Q: The target is a CopG family transcriptional regulator from Gammaproteobacteria: MPNKTKVSFAVPTNLKNELQEHVIKDGYGLRGKSKWISEAVESLFEYNEFLELISYSDEMYGFDQIETAVLDYSLKHKLDKAVVEIRKEFPTLEGVKSRIMRTAVLQRILRS

The starting binder is a nanobody, numbered sequentially along its chain: EVQLVESGGGLVQAGGSLRLSCVASGIISGLIFMAWYRQPPGNERDWVATIIDKNTEYADSVKGRFTVSRDNAKNTLYLQMNSLEPEDTATYYCWDAQRSIWGQGTLVTVSS

This is the structural model for those sequences.
């Protein structure tokens, strides 16, 4: 699709396993992972004070897996803007995009 | 190493109240991504409530009766349970999603 792009991010094995279990439990099937993750990212952006929430996500254990999602360009644009905003607020924070993606997955898992 | 220890469970009559505590031991900078689950006898573990920073969510079956709160100075998460019903009988667990650890559980029995 011309309006989609791939995003990769590091995850702990436990979070990757939880993600897969929730994708199945929520009825998204084998091809529904990117939709599930996209919805998680959209819901995170609706969270009040999500910029501060991202700063807390650095206490996870191990980033030994890679997860990938295909996002619509409009959502990718929102993600890129969020990265810029977070870097302005927290200029020494590393891995901001991956933090956003992991936090989005984590918060959706917790709200299920 | 971080551990979670629940307490406050016991036997209570229907209509009564209990407050559960979940104390984190070890070196923790905060209890930001936390949830309460419960496991009724002979059944699967069910989600009860979530707290993500300042925001809370509740399962429909407990909304209006249960309240989650946090005291970061004491590294403690609370679950206030009011208007208890026999169907609330379960072992209650706290979960730190960011660190992927569970407490040992505390048993709540609600009698008629």
């Amino acid at each position: 699709m011309p309006n989609k792009t791939k995003v990769s991010f590091a995850v702990p094995t436990n979070l990757k396993n939880e993600l897969q279990e929730h994708v199945i439990k929520d009825g998204y099937g084998l091809r529904g992972k990117s939709k599930w993750i996209s919805e998680a990212v959209e819901s995170l952006f609706e969270y009040n004070e999500f910029l501060e929430l991202i700063s807390y996500s650095d206490e996870m254990y191990g980033f030994d897996q890679i997860e990938t999602a295909v996002l619509d360009y409009s959502l990718k644009h929102k993600l890129d803007k969020a990265v810029v905003e977070i870097r302005k607020e927290f200029p020494t924070l590393e891995g901001v995009k991956s933090r956003i993606m992991r936090t989005a997955v984590l918060q959706r898992i917790l709200r299920s | 190493e971080v551990q979670l220890v629940e307490s406050g469970g016991g036997l209570v009559q229907a209509g009564g109240s209990l407050r559960l505590s979940c104390v984190a031991s070890g070196i923790i900078s905060g209890l930001i991504f936390m949830a309460w689950y419960r496991q009724p006898p002979g059944n699967e573990r069910d989600w009860v409530a979530t707290i993500i920073d300042k925001n809370t969510e509740y399962a429909d079956s407990v909304k209006g009766r249960f309240t989650v709160s946090r005291d970061n100075a004491k590294n403690t998460l609370y679950l206030q349970m009011n208007s208890l019903e026999p169907e609330d009988t379960a072992t209650y667990y706290c979960w730190d999603a960011q660190r992927s650890i569970w407490g040992q559980g505390t048993l709540v029995t609600v009698s008629s």

A: All structures and effects on binding here are computed predictions, not measurements.

Q: Will the target be bound less tightly after Ser29→Asp/Glu57→Asp in the nanobody?

A: Yes, less tightly, by prediction. In CDR1, Ser29 hydrogen-bonds to target Glu59, whereas Asp29 turns to target Tyr61, and binder Arg99 loses its salt bridge to Glu59. An added negative charge may sit poorly near that glutamate. In CDR2, Asp57 keeps the salt bridge to target Arg111. The starting design remains the baseline.

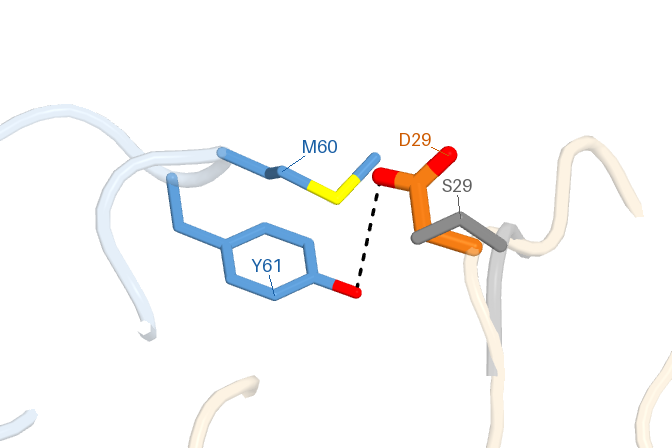
Ser29→Asp near target Met60 and Tyr61, with the old binder laid onto the new pose, the old side chain gray, the new one orange and target residues blue. Only one of the repeated predictions is pictured each time, with dashes for its possible hydrogen bonds; some don't hold up in repeat predictions, and the text doesn't count them.

Q: What's the likely effect of Ile52→Gly/Lys54→His?

A: Likely a large loss in binding, with no reliable placement on the target. In CDR2, Ile52 nestles among target Tyr47, Leu53, Gln107, Leu110 and Arg111, while Lys54 pairs with target Glu49. Glycine would leave that space empty, and histidine is usually uncharged, so either could be responsible.

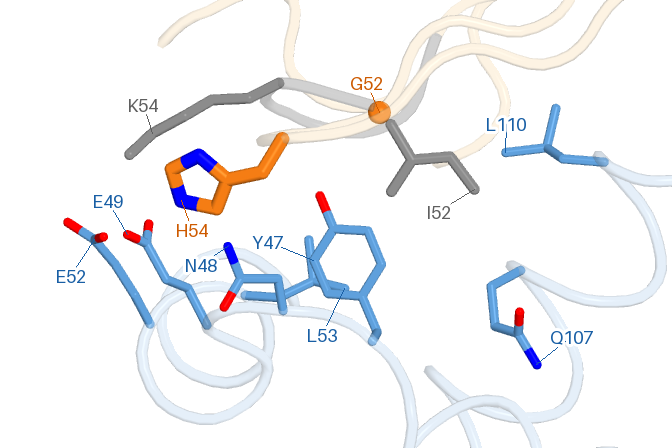
Ile52→Gly/Lys54→His laid onto the earlier pose, near target Tyr47, Glu49, Leu53 and Leu110.

Q: Would the Thr50→Val/Ala97→Ile variant bind the target less well than the baseline?

A: Yes, less well, as modelled. Val50 still touches target Leu110 but lacks the hydroxyl that bonds to its backbone. In CDR3, Ile97 extends alanine's contact with Leu110 to target Leu106 and Ile109, while binder Gln98 slips off target Glu59. The extra nonpolar contact apparently fails to compensate.

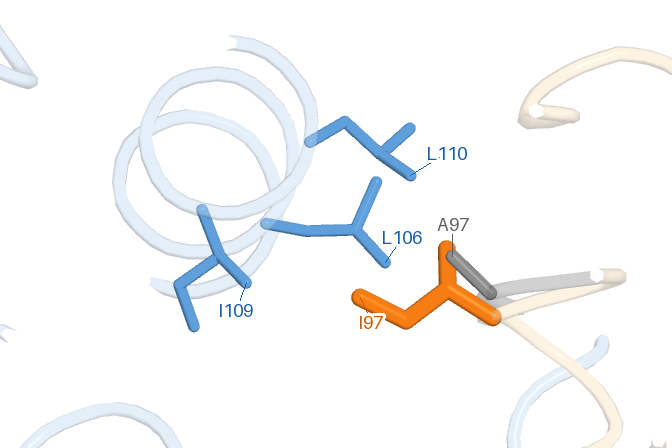
Ala97→Ile beside target Leu106, Ile109 and Leu110.

Q: Classify the effect of Ser29→Asn/Ile52→Ser/Trp95→Ile/Ala97→Tyr on interface affinity: enhancing, neutral, or detrimental?

A: Strongly detrimental in the prediction, which finds no dependable binding arrangement. Binder Ile52, Trp95 and Ala97 all meet target Leu110, so this nonpolar cluster is reshaped on several sides at once, and Ser29's bond to target Glu59 is also at stake. The individual effects cannot be separated.

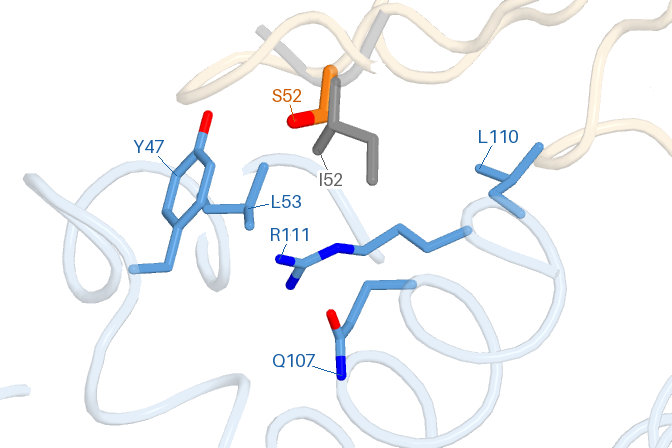
Ile52→Ser laid onto the earlier pose, among target Tyr47, Leu53, Gln107, Leu110 and Arg111.

Q: How does Gln98→Leu affect the binder's recognition of the target?

A: Predicted recognition improves greatly. In CDR3, Gln98 hydrogen-bonds to the backbone of target Tyr56 and touches Glu59. Leucine gives up that bond but lies against target Tyr56, Glu59, Met60 and Leu106. Burying a nonpolar side chain in this largely hydrophobic patch seems worth more than the polar link. This candidate becomes the baseline.

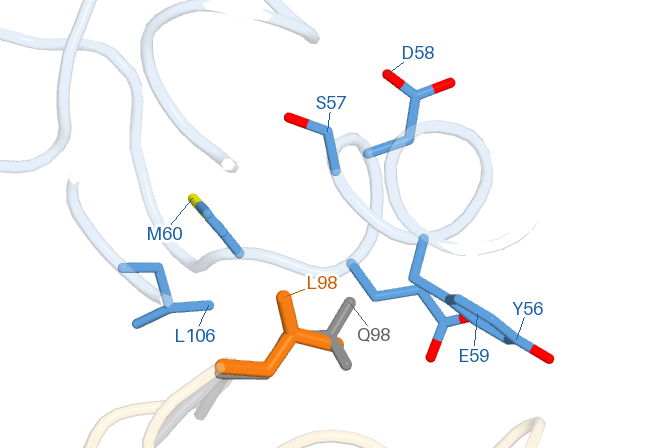
Gln98→Leu among target Tyr56, Glu59, Met60 and Leu106.

Q: Suppose Glu57→Gly/Leu98→Thr were present. Would this become a poorer binder?

A: Yes, a much poorer one is predicted. Glycine forfeits the salt bridge to target Arg111. The shorter Thr98 still reaches target Glu59 and Met60, but not Tyr56 or Leu106, and binder Phe33 also leaves Tyr56. Both losses plausibly matter.

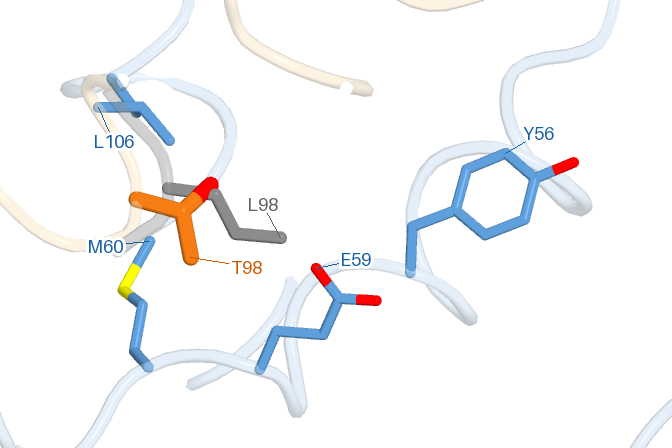
Leu98→Thr near target Tyr56, Glu59, Met60 and Leu106.

Q: Will the target be bound less tightly after Ile52→Thr/Asn55→Leu/Glu57→Asp/Arg99→Asn?

A: Yes, far less tightly, and the prediction cannot settle on a complex. Threonine is smaller and more polar than Ile52, which sits between target Leu53 and Leu110, and Asn99 cannot reproduce arginine's salt bridge to target Glu59. Positions 55 and 57, facing target Tyr47 and Arg111, change too, so the cause is uncertain.

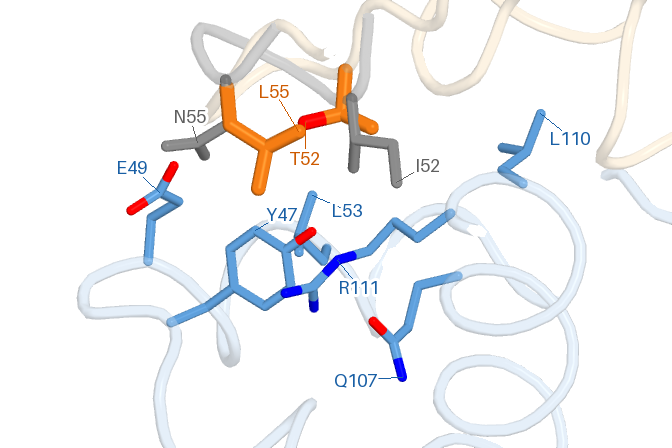
Ile52→Thr/Asn55→Leu laid onto the earlier pose, near target Tyr47, Leu53 and Leu110.

Q: What's the likely effect of Ile32→Asn/Ala35→Gly/Asp53→Gly/Asn55→Val?

A: Likely a gain in binding. Gly53 removes a negative charge close to target Glu49 and Glu52. Val55 extends asparagine's contact with target Tyr47 to Glu49, Glu52 and Leu53. In CDR1, position 32 trades target Tyr56 for Glu59, while 35 still only grazes target Leu110.

The binder also shifts. Its Phe33 leaves target Leu53 and Thr103 for Glu59 and Met60, its framework Tyr37 bonds to the backbone of target Leu110, and its Leu98 now meets target Pro12, Met60 and Tyr61. Less repulsion and a closer fit may both help. All four substitutions enter the baseline.

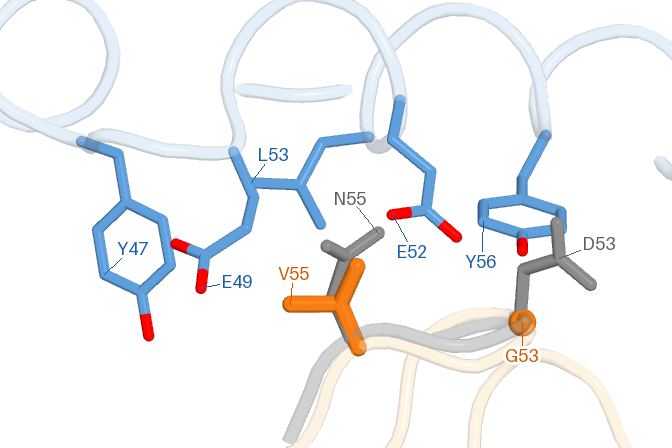
Asn55→Val/Asp53→Gly near target Tyr47, Glu49, Glu52 and Leu53, with the old binder laid onto the new pose.

Q: Would the Leu98→Met/Ser100→Tyr variant bind less well than the baseline?

A: Yes, much less well, by prediction. Met98 moves from target Pro12 and Tyr61 toward Tyr56 and Leu106, losing a backbone bond to target Asn14. Tyr100 keeps serine's contacts with target Asn14 and Glu18, but binder Phe33 leaves target Glu59 and Met60. The pair seems to unsettle the shifted arrangement.

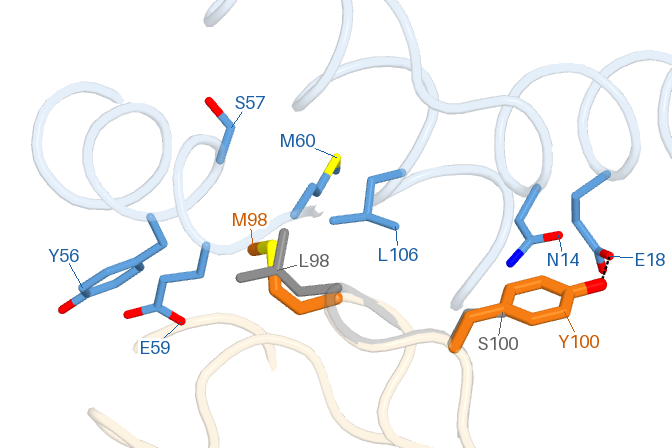
Leu98→Met/Ser100→Tyr near target Asn14, Glu18, Tyr56 and Met60, with the old binder laid onto the new pose.

Q: How would you classify Gly35→Ala/Gly53→Tyr/Val55→Ser/Leu98→Gln for interface affinity?

A: As strongly detrimental in the model. Tyr53 gains contacts with target Glu49, Glu52 and Tyr56, and Ala35 changes little. However, Ser55 retains only target Tyr47, Gln98 abandons target Pro12, Met60 and Tyr61 for a bond to Tyr56's backbone, and the binder shifts. Making those two nonpolar side chains polar probably outweighs the tyrosine's gains.

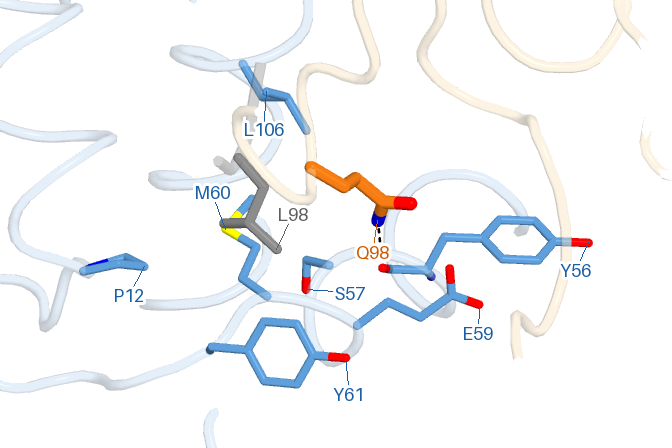
Leu98→Gln near target Pro12, Tyr56, Met60 and Tyr61.

Q: Could you help me understand the effect of Thr50→Pro/Ile52→Met/Lys54→Asn/Arg99→Tyr on recognition?

A: Predicted recognition suffers badly. Met52 loses isoleucine's contact with target Tyr56, and Tyr99 keeps a bond to target Tyr61 but loses the backbone bond to Asn14. Pro50 still touches target Leu110, and Asn54 keeps a backbone bond to Tyr56. These modest changes don't explain so large a drop, though proline might strain the binder's strand.

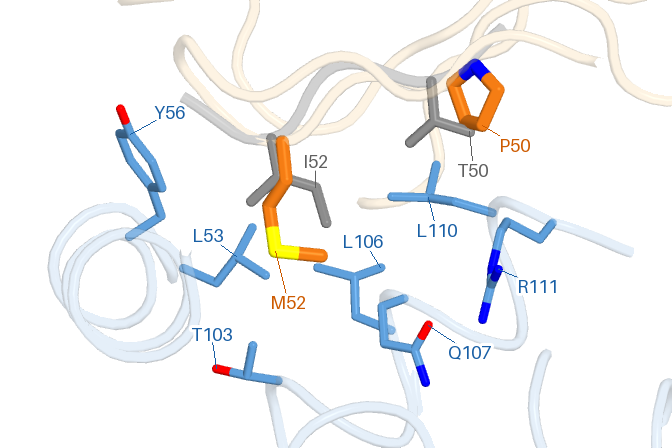
Ile52→Met/Thr50→Pro near target Leu53, Tyr56, Gln107 and Leu110.

Q: With Glu57→Asp/Ala97→Leu, would this become a poorer binder?

A: No, a better one is expected. Asp57 preserves the salt bridge to target Arg111 and adds a hydrogen bond to target Tyr47. Where alanine reaches only target Leu110, Leu97 also meets Leu15 and Ile109, plausibly filling a hydrophobic gap. Binder Arg99 and Ser100 lose hydrogen bonds, yet the pair comes out ahead and joins the baseline. Asp57 also appears in earlier losing candidates, so neither substitution earns sole credit.

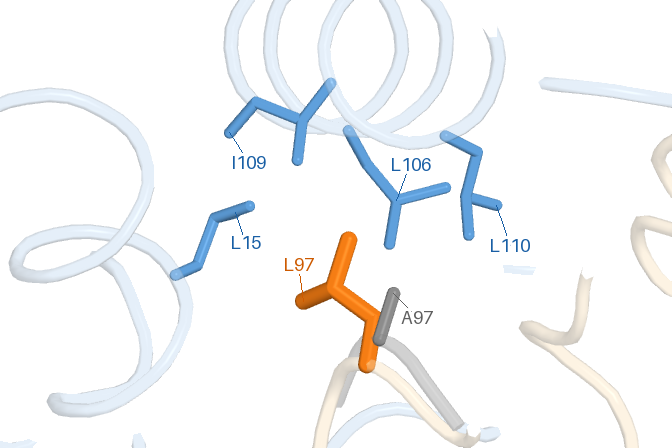
Ala97→Leu among target Leu15, Leu106, Ile109 and Leu110.

Q: Will the target be bound less tightly after Leu98→Lys?

A: Yes, less tightly, as computed. Lysine keeps target Tyr61 and the backbone bond to Asn14, and adds a bond to Glu59's backbone. But it loses target Pro12 and Met60, and neighbouring binder Leu97 leaves target Leu15. Again, a hydrogen bond seems a poor exchange for leucine's nonpolar fit.

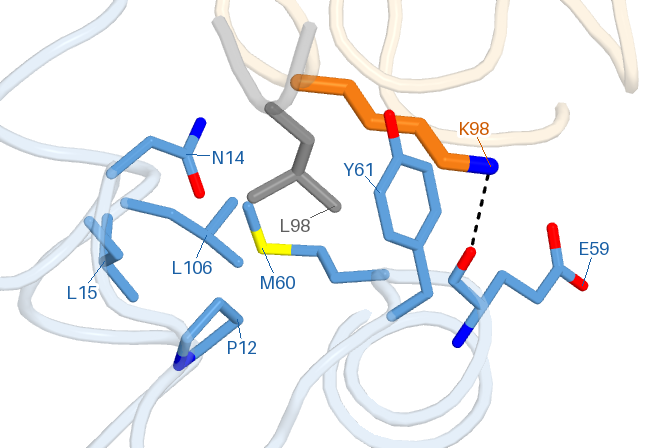
Leu98→Lys near target Pro12, Glu59, Met60 and Tyr61.

Q: What's the likely effect of Ser100→Arg?

A: Likely no real change. Serine touches target Asn14, and arginine adds salt bridges to target Glu18 and Glu21, while binder Leu97 loses target Leu15. Charge pairs may gain little when water competes for both partners, or the lost contact may offset them. The baseline keeps Ser100.

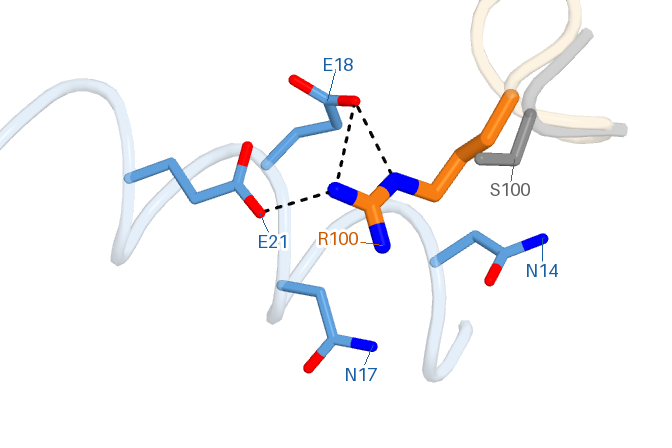
Ser100→Arg beside target Asn14, Glu18 and Glu21.

Q: Would the Phe33→Tyr/Ile52→Gln variant bind less well than the baseline?

A: Yes, less well, in the prediction. Tyr33 keeps target Met60 and Leu106 but loses Tyr56 and Glu59. Gln52 keeps target Leu53 and Leu110 but loses Tyr56, Leu106 and Gln107. Both bring polar groups into the hydrophobic centre, which probably loosens the fit.

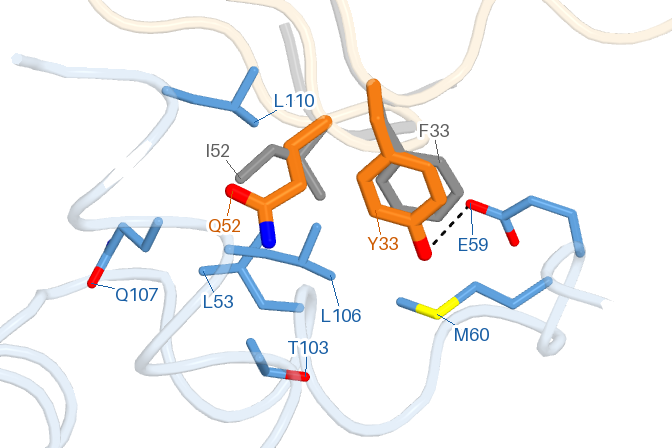
Phe33→Tyr/Ile52→Gln near target Leu53, Met60, Leu106 and Leu110.

Q: Is Gly53→Gln/Val55→Leu enhancing, neutral, or detrimental for affinity?

A: Strongly detrimental, as modelled. Gln53 rests against target Tyr56, which glycine only brushes, and Leu55 keeps target Glu49 and Leu53 but loses Glu52. Binder Phe33 and Lys54 both lose their hold on Tyr56. The added bulk may crowd this CDR2 turn, or the turn may need glycine's flexibility.

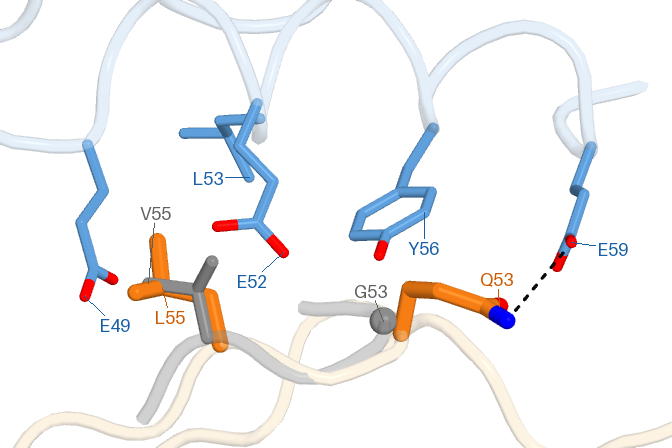
Val55→Leu/Gly53→Gln near target Glu49, Glu52, Leu53 and Tyr56.

Q: What does Ile28→Val/Asn32→Gly/Val55→Asp/Leu98→Gln do to recognition?

A: Predicted recognition suffers greatly. Position 28 makes no lasting contact either way, and Gly32 nearly loses target Glu59. Asp55 gains bonds to target Tyr47 and Arg111, but brings negative charge near target Glu49, while binder Asp57 loses its own bond to Tyr47. Gln98 loses target Pro12. Repulsion and reduced nonpolar burial are plausible causes.

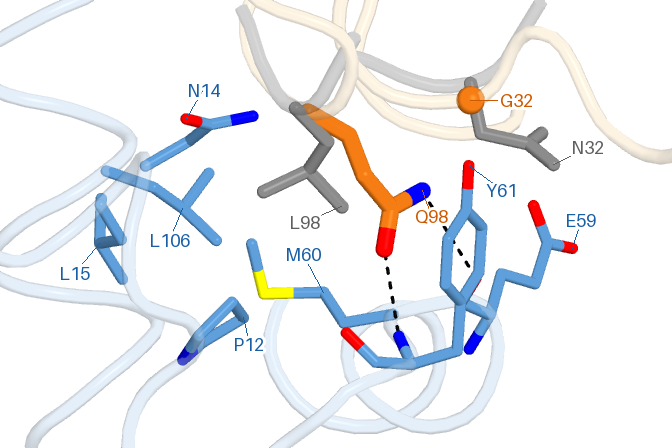
Leu98→Gln/Asn32→Gly near target Pro12, Glu59, Met60 and Tyr61.

Q: Suppose Phe33→Tyr/Leu98→Met were present. Would this become a poorer binder?

A: Yes, a poorer one is predicted. Tyr33 adds hydrogen bonds to the backbone of target Tyr56 and Met60, but no longer lies snugly against Tyr56. Met98 keeps target Pro12 and Met60 and loses Tyr61. Burying a hydroxyl or exchanging leucine for a more flexible chain could each carry a cost, so the baseline stands.

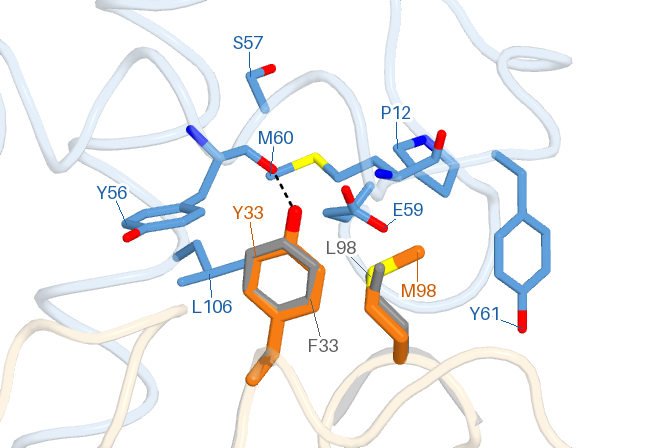
Phe33→Tyr/Leu98→Met near target Pro12, Tyr56, Met60 and Tyr61.

Q: Which design comes out best overall?

A: The one carrying Ile32→Asn/Ala35→Gly/Asp53→Gly/Asn55→Val/Glu57→Asp/Ala97→Leu/Gln98→Leu, which is predicted to bind far better than the start, with a confidently modelled interface: EVQLVESGGGLVQAGGSLRLSCVASGIISGLNFMGWYRQPPGNERDWVATIIGKVTDYADSVKGRFTVSRDNAKNTLYLQMNSLEPEDTATYYCWDLLRSIWGQGTLVTVSS

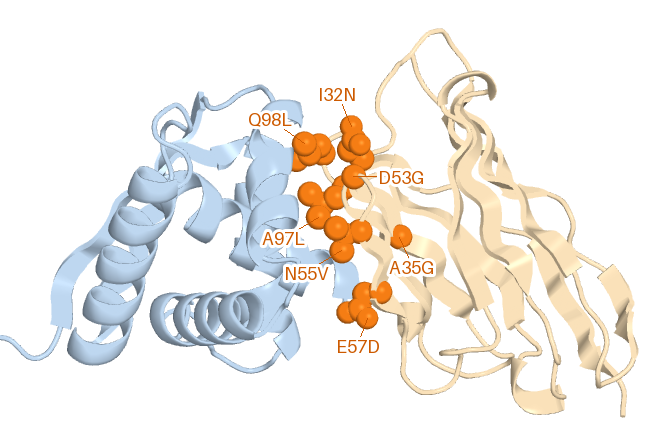
The final complex, with the target pale blue, the binder pale orange and side chains that differ from the start as orange spheres.

Q: What does this target want from a binder?

A: The predictions favor well-fitted nonpolar side chains over the target's hydrophobic face. Binder Phe33 and Ile52 cover the region around target Tyr56 and Leu106, while binder Trp95 and Leu97 meet target Ile109 and Leu110. The clearest single gain is leucine at binder position 98, which ends up against target Pro12, Met60 and Tyr61.

Around that centre, they favor binder Gly53 and a compact Val55 beside target Glu49 and Glu52, an acid at binder 57 for target Arg111, and hydrogen bonding to the backbone of target Leu110. These preferences come from combined substitutions, so they are less certain.

They disfavor polar or charged replacements at binder 98, and candidates that replace Ile52, add a hydroxyl to Phe33, enlarge Gly53 or put acids near the target's glutamates all fare worse. Extra salt bridges from binder 100 bring no evident benefit, and new hydrogen bonds seldom appear to repay lost hydrophobic contact.